Shaping a minibinder against a barstar domain protein

The target, a barstar (barnase inhibitor) domain-containing protein from Monoglobus pectinilyticus: MNQITLDLTGCKSPLELHLIIKNTFGFPDFYGNNLSALWDSLWEYCPPDTVIYVKGVNTLPKDFDEYMNKIFDIFKRLEDEDENIKFEIMS

The starting design, a 69-residue minibinder: SEEERKRELADYLRALIRRRVIHYRLIERYADEEDPDGNPFVYDPETREAIKRRIEETIRFLERELAAL

Structure prediction before any mutation:
């Protein structure tokens, strides 16, 4: 099973978040840096049979939590819809 | 062996096709829903149709690659 780690340590904004995600998954340069673009790009570019780990969540600004929950919801829906994907938030 | 590698590549291509089919179905599922909470899974009609066309093209390409094995 492939392993991809999304390291959010020190991330301070939604734009930085999307740049980290883009670089982690190898999304193309035309990636739109928004929730809909993330959902679409994961279906195309996330490798099959992959576990996705997220680390550094505890370093995020507190006012970022609501946006971050929307991001996690996208990954959880990906896991729900594709049995070959696992999503885990590291402590 | 060469036959084992062809089998592994075929399985990989099938996994990619499955991924795209699921995505296509989800886009169609959300086409008729109102999104009171700003659900990112609901696209405007033009964007939705463009994404669906791209998915169809990708599936056709992958099916050709699979058939060529």
């Amino acid at each position: 099973m492939n392993q991809i780690t999304l390291d959010l340590t020190g991330c301070k904004s939604p734009l930085e978040l999307h740049l980290i995600i883009k670089n982690t998954f190898g999304f193309p340069d035309f990636y739109g840096n928004n929730l809909s673009a993330l959902w679409d790009s994961l279906w195309e570019y996330c490798p099959p049979d992959t576990v996705i780990y997220v680390k550094g969540v505890n370093t995020l600004p507190k006012d970022f939590d609501e946006y971050m929950n929307k991001i996690f919801d996208i990954f959880k829906r990906l896991e729900d819809e594709d049995e070959n994907i696992k999503f885990e938030i590291m402590s | 062996s060469e036959e084992e590698r062809k089998r592994e590549l075929a399985d990989y291509l099938r996994a990619l096709i499955r991924r795209r089919v699921i995505h296509y179905r989800l886009i169609e599922r959300y086409a008729d829903e109102e999104d009171p909470d700003g659900n990112p899974f609901v696209y405007d009609p033009e964007t939705r149709e463009a994404i669906k066309r791209r998915i169809e093209e990708t599936i056709r390409f992958l099916e050709r690659e699979l058939a060529a094995l």

The site was largely helical, with the target's Trp39 and Trp43 amid the acidic Asp40, Glu44, Glu81 and Asp82, alongside a loop running from Cys46 to Pro48. The binder laid its first helix across this surface, while the loop after that helix reached toward the target's Ser36, Ile74 and Arg77. All structures and binding changes described here were computed, not measured.

The first round made L26R in the binder's first helix, where leucine had rested against the target's Trp39, Trp43 and Glu81. The variant's predicted affinity was far lower than that of the starting design, which remained the current lead. No reliable binding pose emerged. Burying a charge against the tryptophans probably cost more than any pairing with Glu81 could repay.

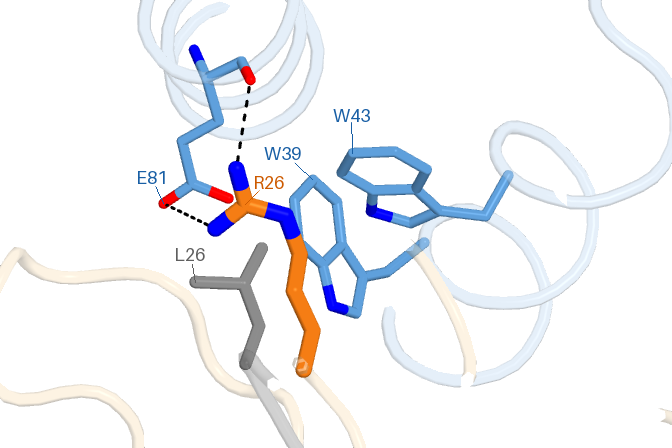
L26R, with the old side chain in gray, the new one in orange, and the target's Trp39, Trp43 and Glu81 in blue. In every panel, a dashed line is a polar contact in that particular model; the text goes by what most predictions agree on, which may be fewer bonds.

F41E replaced a phenylalanine in the binder's loop that lay against the target's Trp39, Ile74 and Arg77. Predicted binding was reduced, and the binder's placement became uncertain. Glutamate could in principle pair with Arg77, but it seemed a poor exchange for a ring covering nonpolar surface.

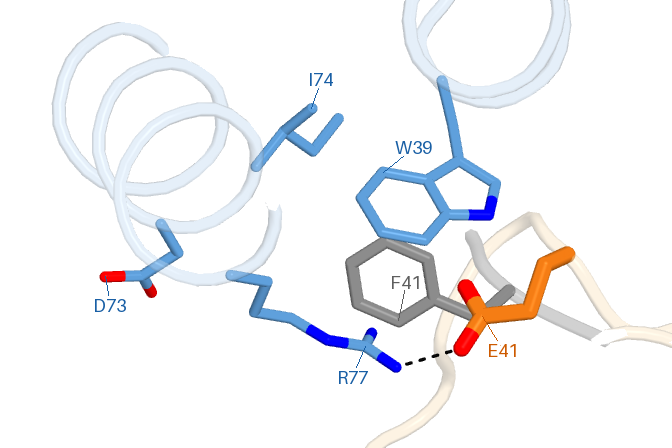
F41E beside the target's Trp39, Asp73, Ile74 and Arg77.

Back on the binder's first helix, H23S changed a histidine that contacted the target's Asp40 and Trp43. In silico, the substitution lowered affinity sharply. The complex could not be modelled with confidence, and serine was presumably too short to reach either partner.

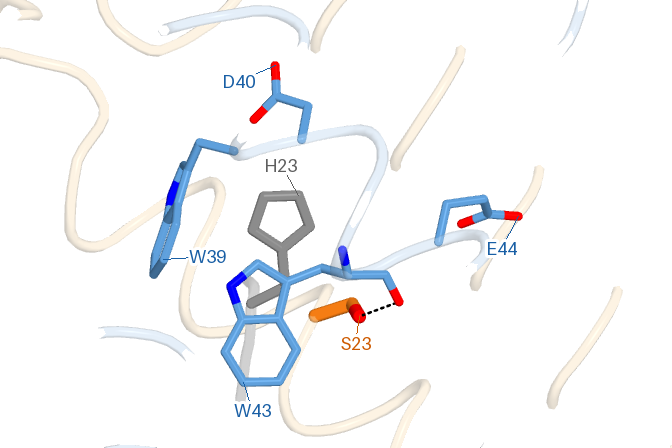
H23S with the target's Trp39, Asp40, Trp43 and Glu44.

Y43L altered a tyrosine in the binder's loop that only grazed the target's Ser36, Trp39 and Asp40. With leucine there, the binder was predicted to hold the target less firmly. It had no dependable pose, suggesting that the ring contributed more than its light contacts implied.

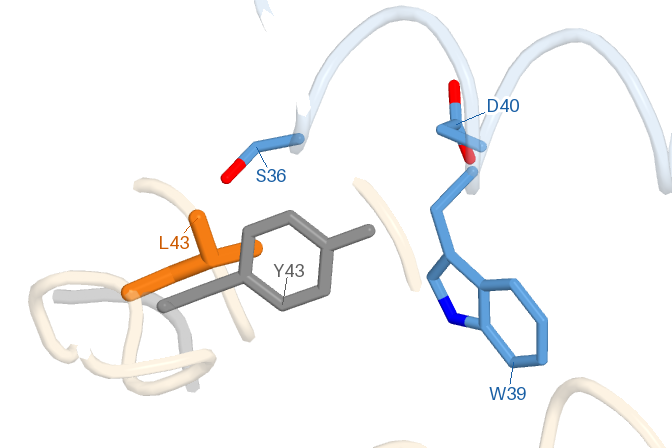
Y43L, superimposed on the earlier design's pose, near the target's Ser36, Trp39 and Asp40.

F41I returned to the binder's phenylalanine against the target's Trp39, Ile74 and Arg77. Swapping in isoleucine gave a weaker predicted binder, again without a well-defined pose. Since both a charged and a nonpolar replacement had lost ground, the flat aromatic shape probably mattered beyond simple hydrophobicity.

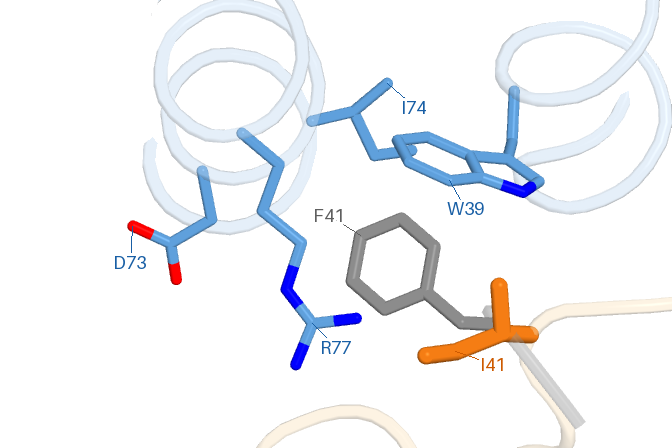
F41I among the target's Trp39, Asp73, Ile74 and Arg77.

I22Y changed an isoleucine on the binder's first helix that leaned on the target's Trp43. Computed affinity was much lower than that of the current lead. No convincing arrangement was found, perhaps because the long phenolic side chain did not fit where the compact isoleucine had sat.

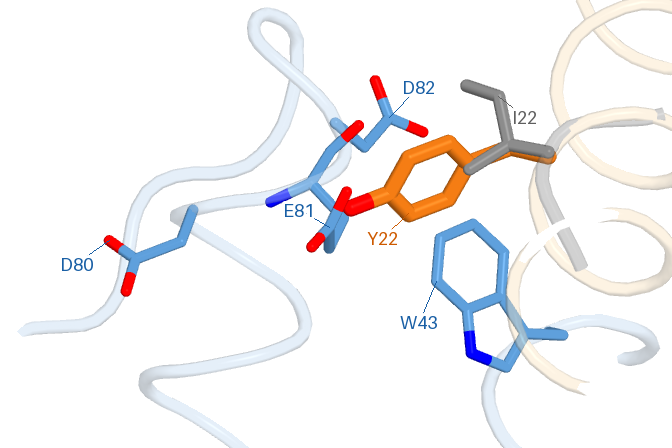
I22Y, overlaid on the earlier design's pose, with the target's Trp43, Asp80, Glu81 and Asp82.

Y43F removed the hydroxyl from the binder's loop tyrosine, which skimmed the target's Ser36, Trp39 and Asp40. Predicted binding was greatly improved, and this variant became the current lead. The phenylalanine settled against Ser36 and Asp40. Elsewhere, the binder's His23 traded packing for a hydrogen bond with Asp40, and its Arg19 and Ile22 reached the target's Ile85 and Asp82, respectively, although contacts with the target's Leu35 and Leu42 lapsed. Shedding the hydroxyl probably let the ring sit closer while keeping the broad face that leucine lacked.

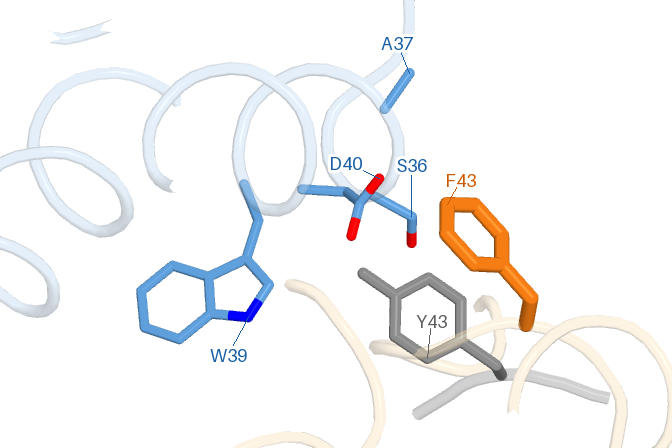
Y43F next to the target's Ser36, Ala37, Trp39 and Asp40.

With Y43F carried forward, L26E replaced the binder's leucine against the target's Trp39, Trp43 and Glu81. In silico, affinity fell steeply, and the binder could not be placed reliably. A carboxylate would likely be poorly solvated against the tryptophans and repelled by Glu81.

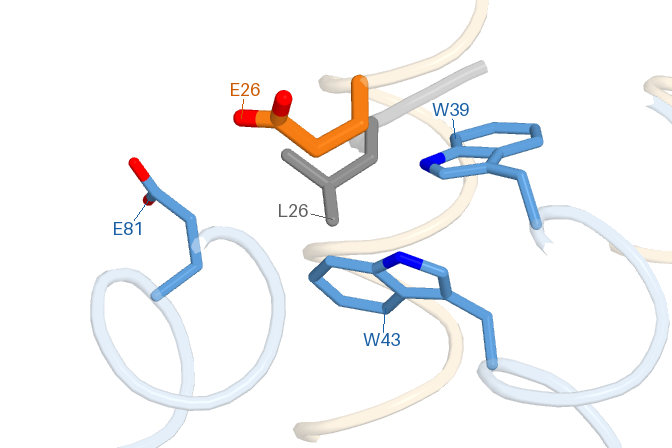
L26E facing the target's Trp39, Trp43 and Glu81.

L26F put a ring in place of that same leucine beside the target's tryptophans. The binder was predicted to hold the target far less firmly, and its pose was unresolved. With arginine, glutamate and phenylalanine all costly, the position appeared to need both nonpolar character and modest size.

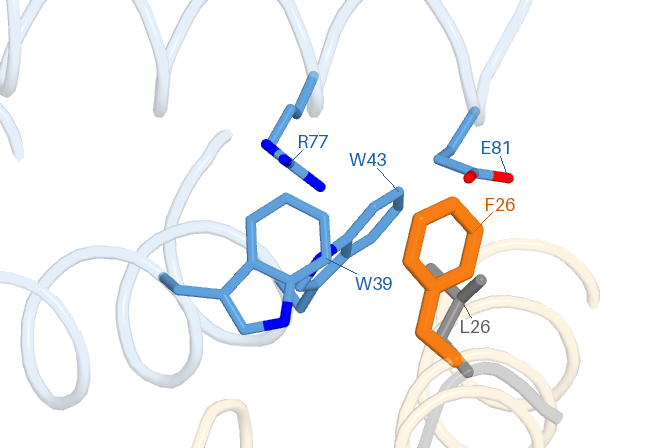
L26F, laid onto the earlier design's pose, with the target's Trp39, Trp43, Arg77 and Glu81.

Y12W enlarged a tyrosine earlier in the binder's first helix, which lay against the target's Pro48. Swapping in tryptophan left a weaker binder in the prediction. The new ring still met Pro48, but the binder's Phe43 lost its packing against the target's Ser36 and Asp40. The local contact did not explain the loss, though the larger ring may have subtly changed how the binder sat.

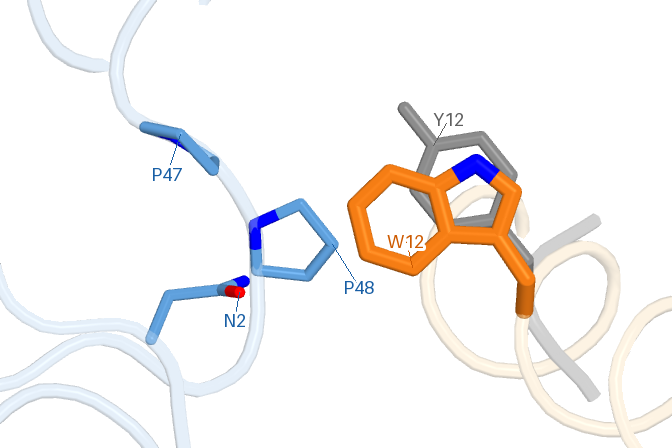
Y12W near the target's Asn2, Pro47 and Pro48.

I22E changed the binder's isoleucine that now touched both Trp43 and Asp82 of the target. Modelled affinity was far below that of the current lead, with no trustworthy pose. An acid would probably be unwelcome beside the target's Glu81 and Asp82. Taken with the tyrosine result, this pointed to a preference for a compact hydrocarbon side chain.

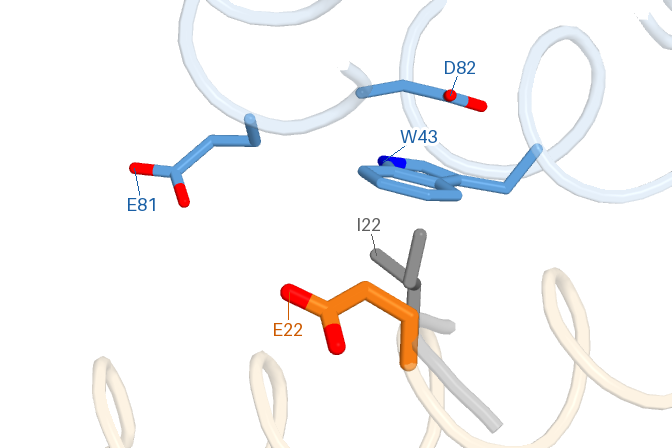
I22E alongside the target's Trp43, Glu81 and Asp82.

R19Q replaced an arginine on the binder's first helix that hydrogen-bonded to the target backbone at Trp43, Cys46 and Pro47, lay against Trp43 and Ile85, and formed a salt bridge with Asp82. Predicted binding was greatly reduced. Glutamine kept only the Cys46 bond and picked up contact with the target's Pro48, while the binder's His23 and Tyr30 lost their hydrogen bonds to the target's Asp40 and Arg77. A shorter, neutral amide apparently could not stand in for a guanidinium group serving backbone carbonyls and an acid at once.

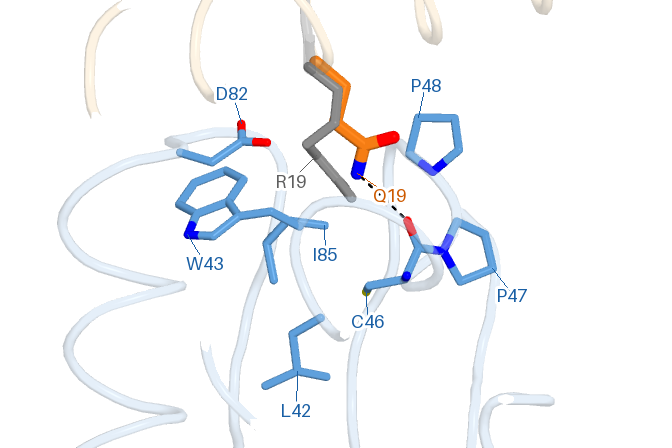
R19Q with the target's Leu42, Trp43, Cys46, Pro47, Pro48, Asp82 and Ile85.

R20Q altered the binder's neighboring arginine, which in the current lead hydrogen-bonded to the target's Trp43 backbone and rested along Glu44. In silico, the substitution cut affinity severely. Glutamine merely brushed Trp43, and the binder also lost contacts with the target's Ile85, Arg77 and Ser36. Arginine's reach and charge may have helped steady the whole interface.

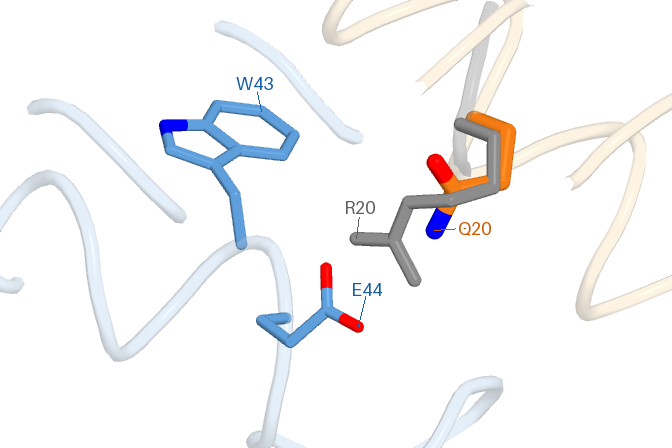
R20Q beside the target's Trp43 and Glu44.

R19W revisited the binder's arginine that linked the target's backbone to Asp82. With tryptophan, the binder was expected to grip the target much less firmly, and no clear pose was obtained. A rigid, uncharged indole offers bulk, but probably could not rebuild that polar network.

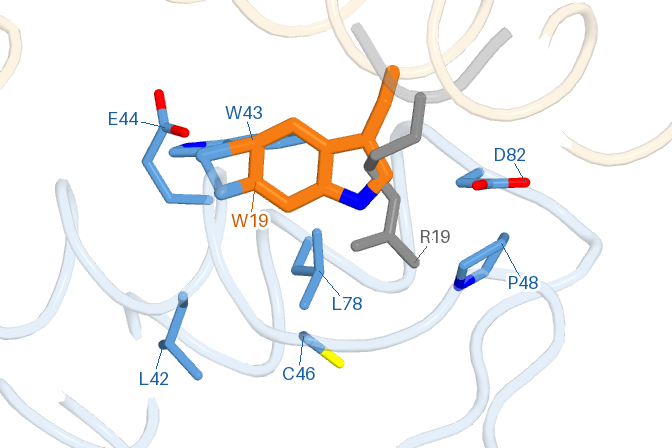
R19W among the target's Leu42, Trp43, Glu44, Cys46, Pro48, Leu78 and Asp82.

R19V exchanged the same arginine, with its backbone bonds and salt bridge, for a small branched residue. The swap produced a weaker predicted binder. It adopted a different pose, with valine against the target's Trp39 and Trp43 and its backbone hydrogen-bonded to Trp39. That rearrangement may explain why the loss was milder than with glutamine or tryptophan, though none matched arginine.

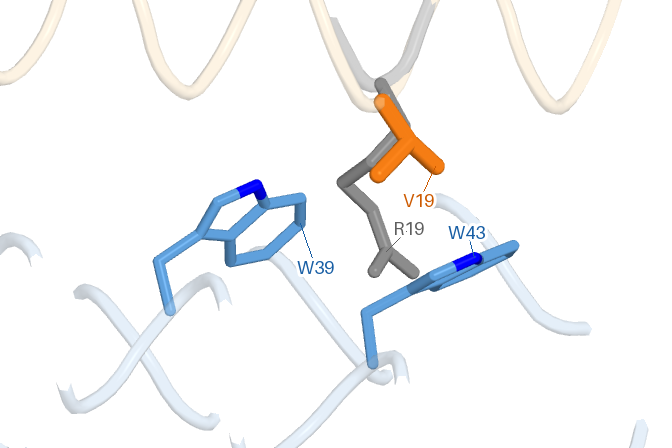
R19V, with the old binder superimposed on the new pose, by the target's Trp39 and Trp43.

H23Y replaced the binder's histidine, which hydrogen-bonded to the target's Asp40 and touched Trp43. Predicted affinity was higher than that of the current lead, and the variant took its place. Tyrosine kept a hydrogen bond to Asp40 while spreading across the target's Trp39, Asp40 and Trp43. The binder's Arg19 regained its bond to the target's Leu42 backbone, its Arg20 a salt bridge with Glu44, and its Pro40 contact with Leu35, while its Arg19, Ile22 and Tyr30 gave up some packing. Unlike serine, the larger ring seemed able to cover both tryptophans and still satisfy the acid.

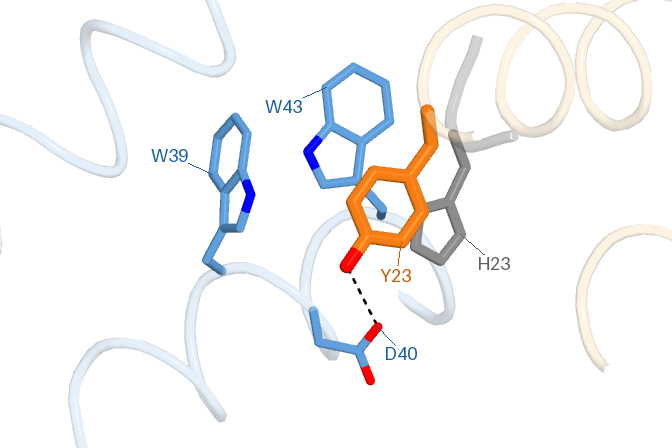
H23Y with the target's Trp39, Asp40 and Trp43.

On the lead carrying Y43F and H23Y, R20F replaced the binder's arginine that engaged both the backbone and the carboxylate of the target's Glu44. Computed binding was much reduced, so the current lead stood. Phenylalanine found no lasting target contact, the pose shifted, and the binder lost hydrogen bonds to the target's Leu42 and Asp40 along with its Leu35 contact. As with glutamine, removing a long, positive side chain seemed to loosen the interface well beyond this position.

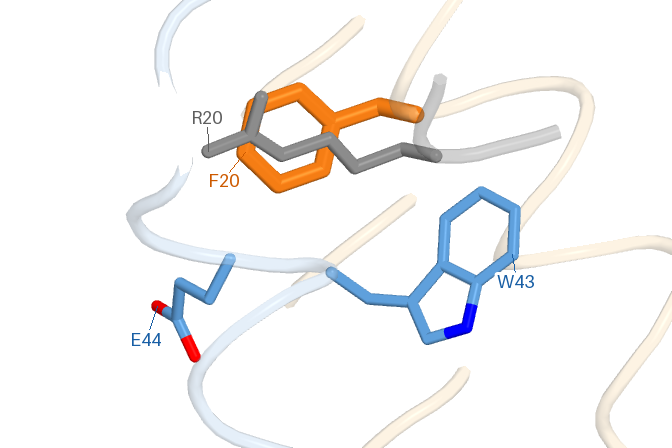
R20F near the target's Trp43 and Glu44.

The best design overall carried H23Y and Y43F, had a confidently modelled interface, and was predicted to bind far better than the starting design: SEEERKRELADYLRALIRRRVIYYRLIERYADEEDPDGNPFVFDPETREAIKRRIEETIRFLERELAAL

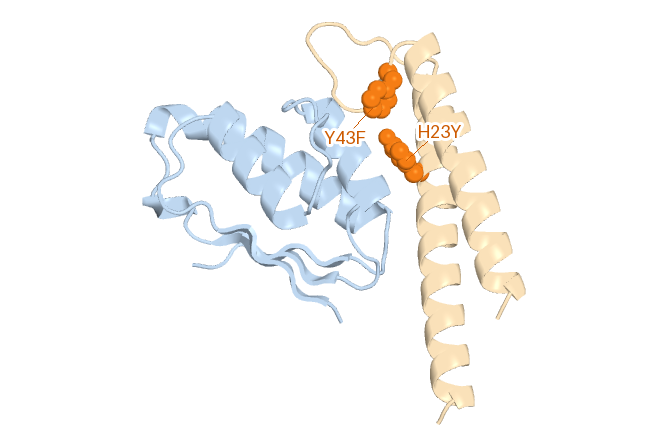
The final complex, with the target in pale blue, the binder in pale orange, and the H23Y and Y43F side chains as orange spheres.

The predictions favored a binder that covered the target's Trp39 and Trp43 with closely fitting side chains and met the surrounding acids with arginines. On the binder's first helix, that meant compact, nonpolar Ile22 and Leu26, an aromatic hydrogen-bond donor at 23, and tyrosine over tryptophan at 12. The binder's Arg19 tied the target's backbone to Asp82, and its Arg20 paired with Glu44. In the binder's loop, phenylalanine was preferred at both 41 and 43, the latter ending against the target's Ser36 and Trp39. The binder's Arg29 and Arg54 added salt bridges, but were never varied. The predictions argued against charges or large rings at 22 and 26, a small residue at 23, nonaromatic replacements at 41 and 43, and giving up the arginine at either 19 or 20.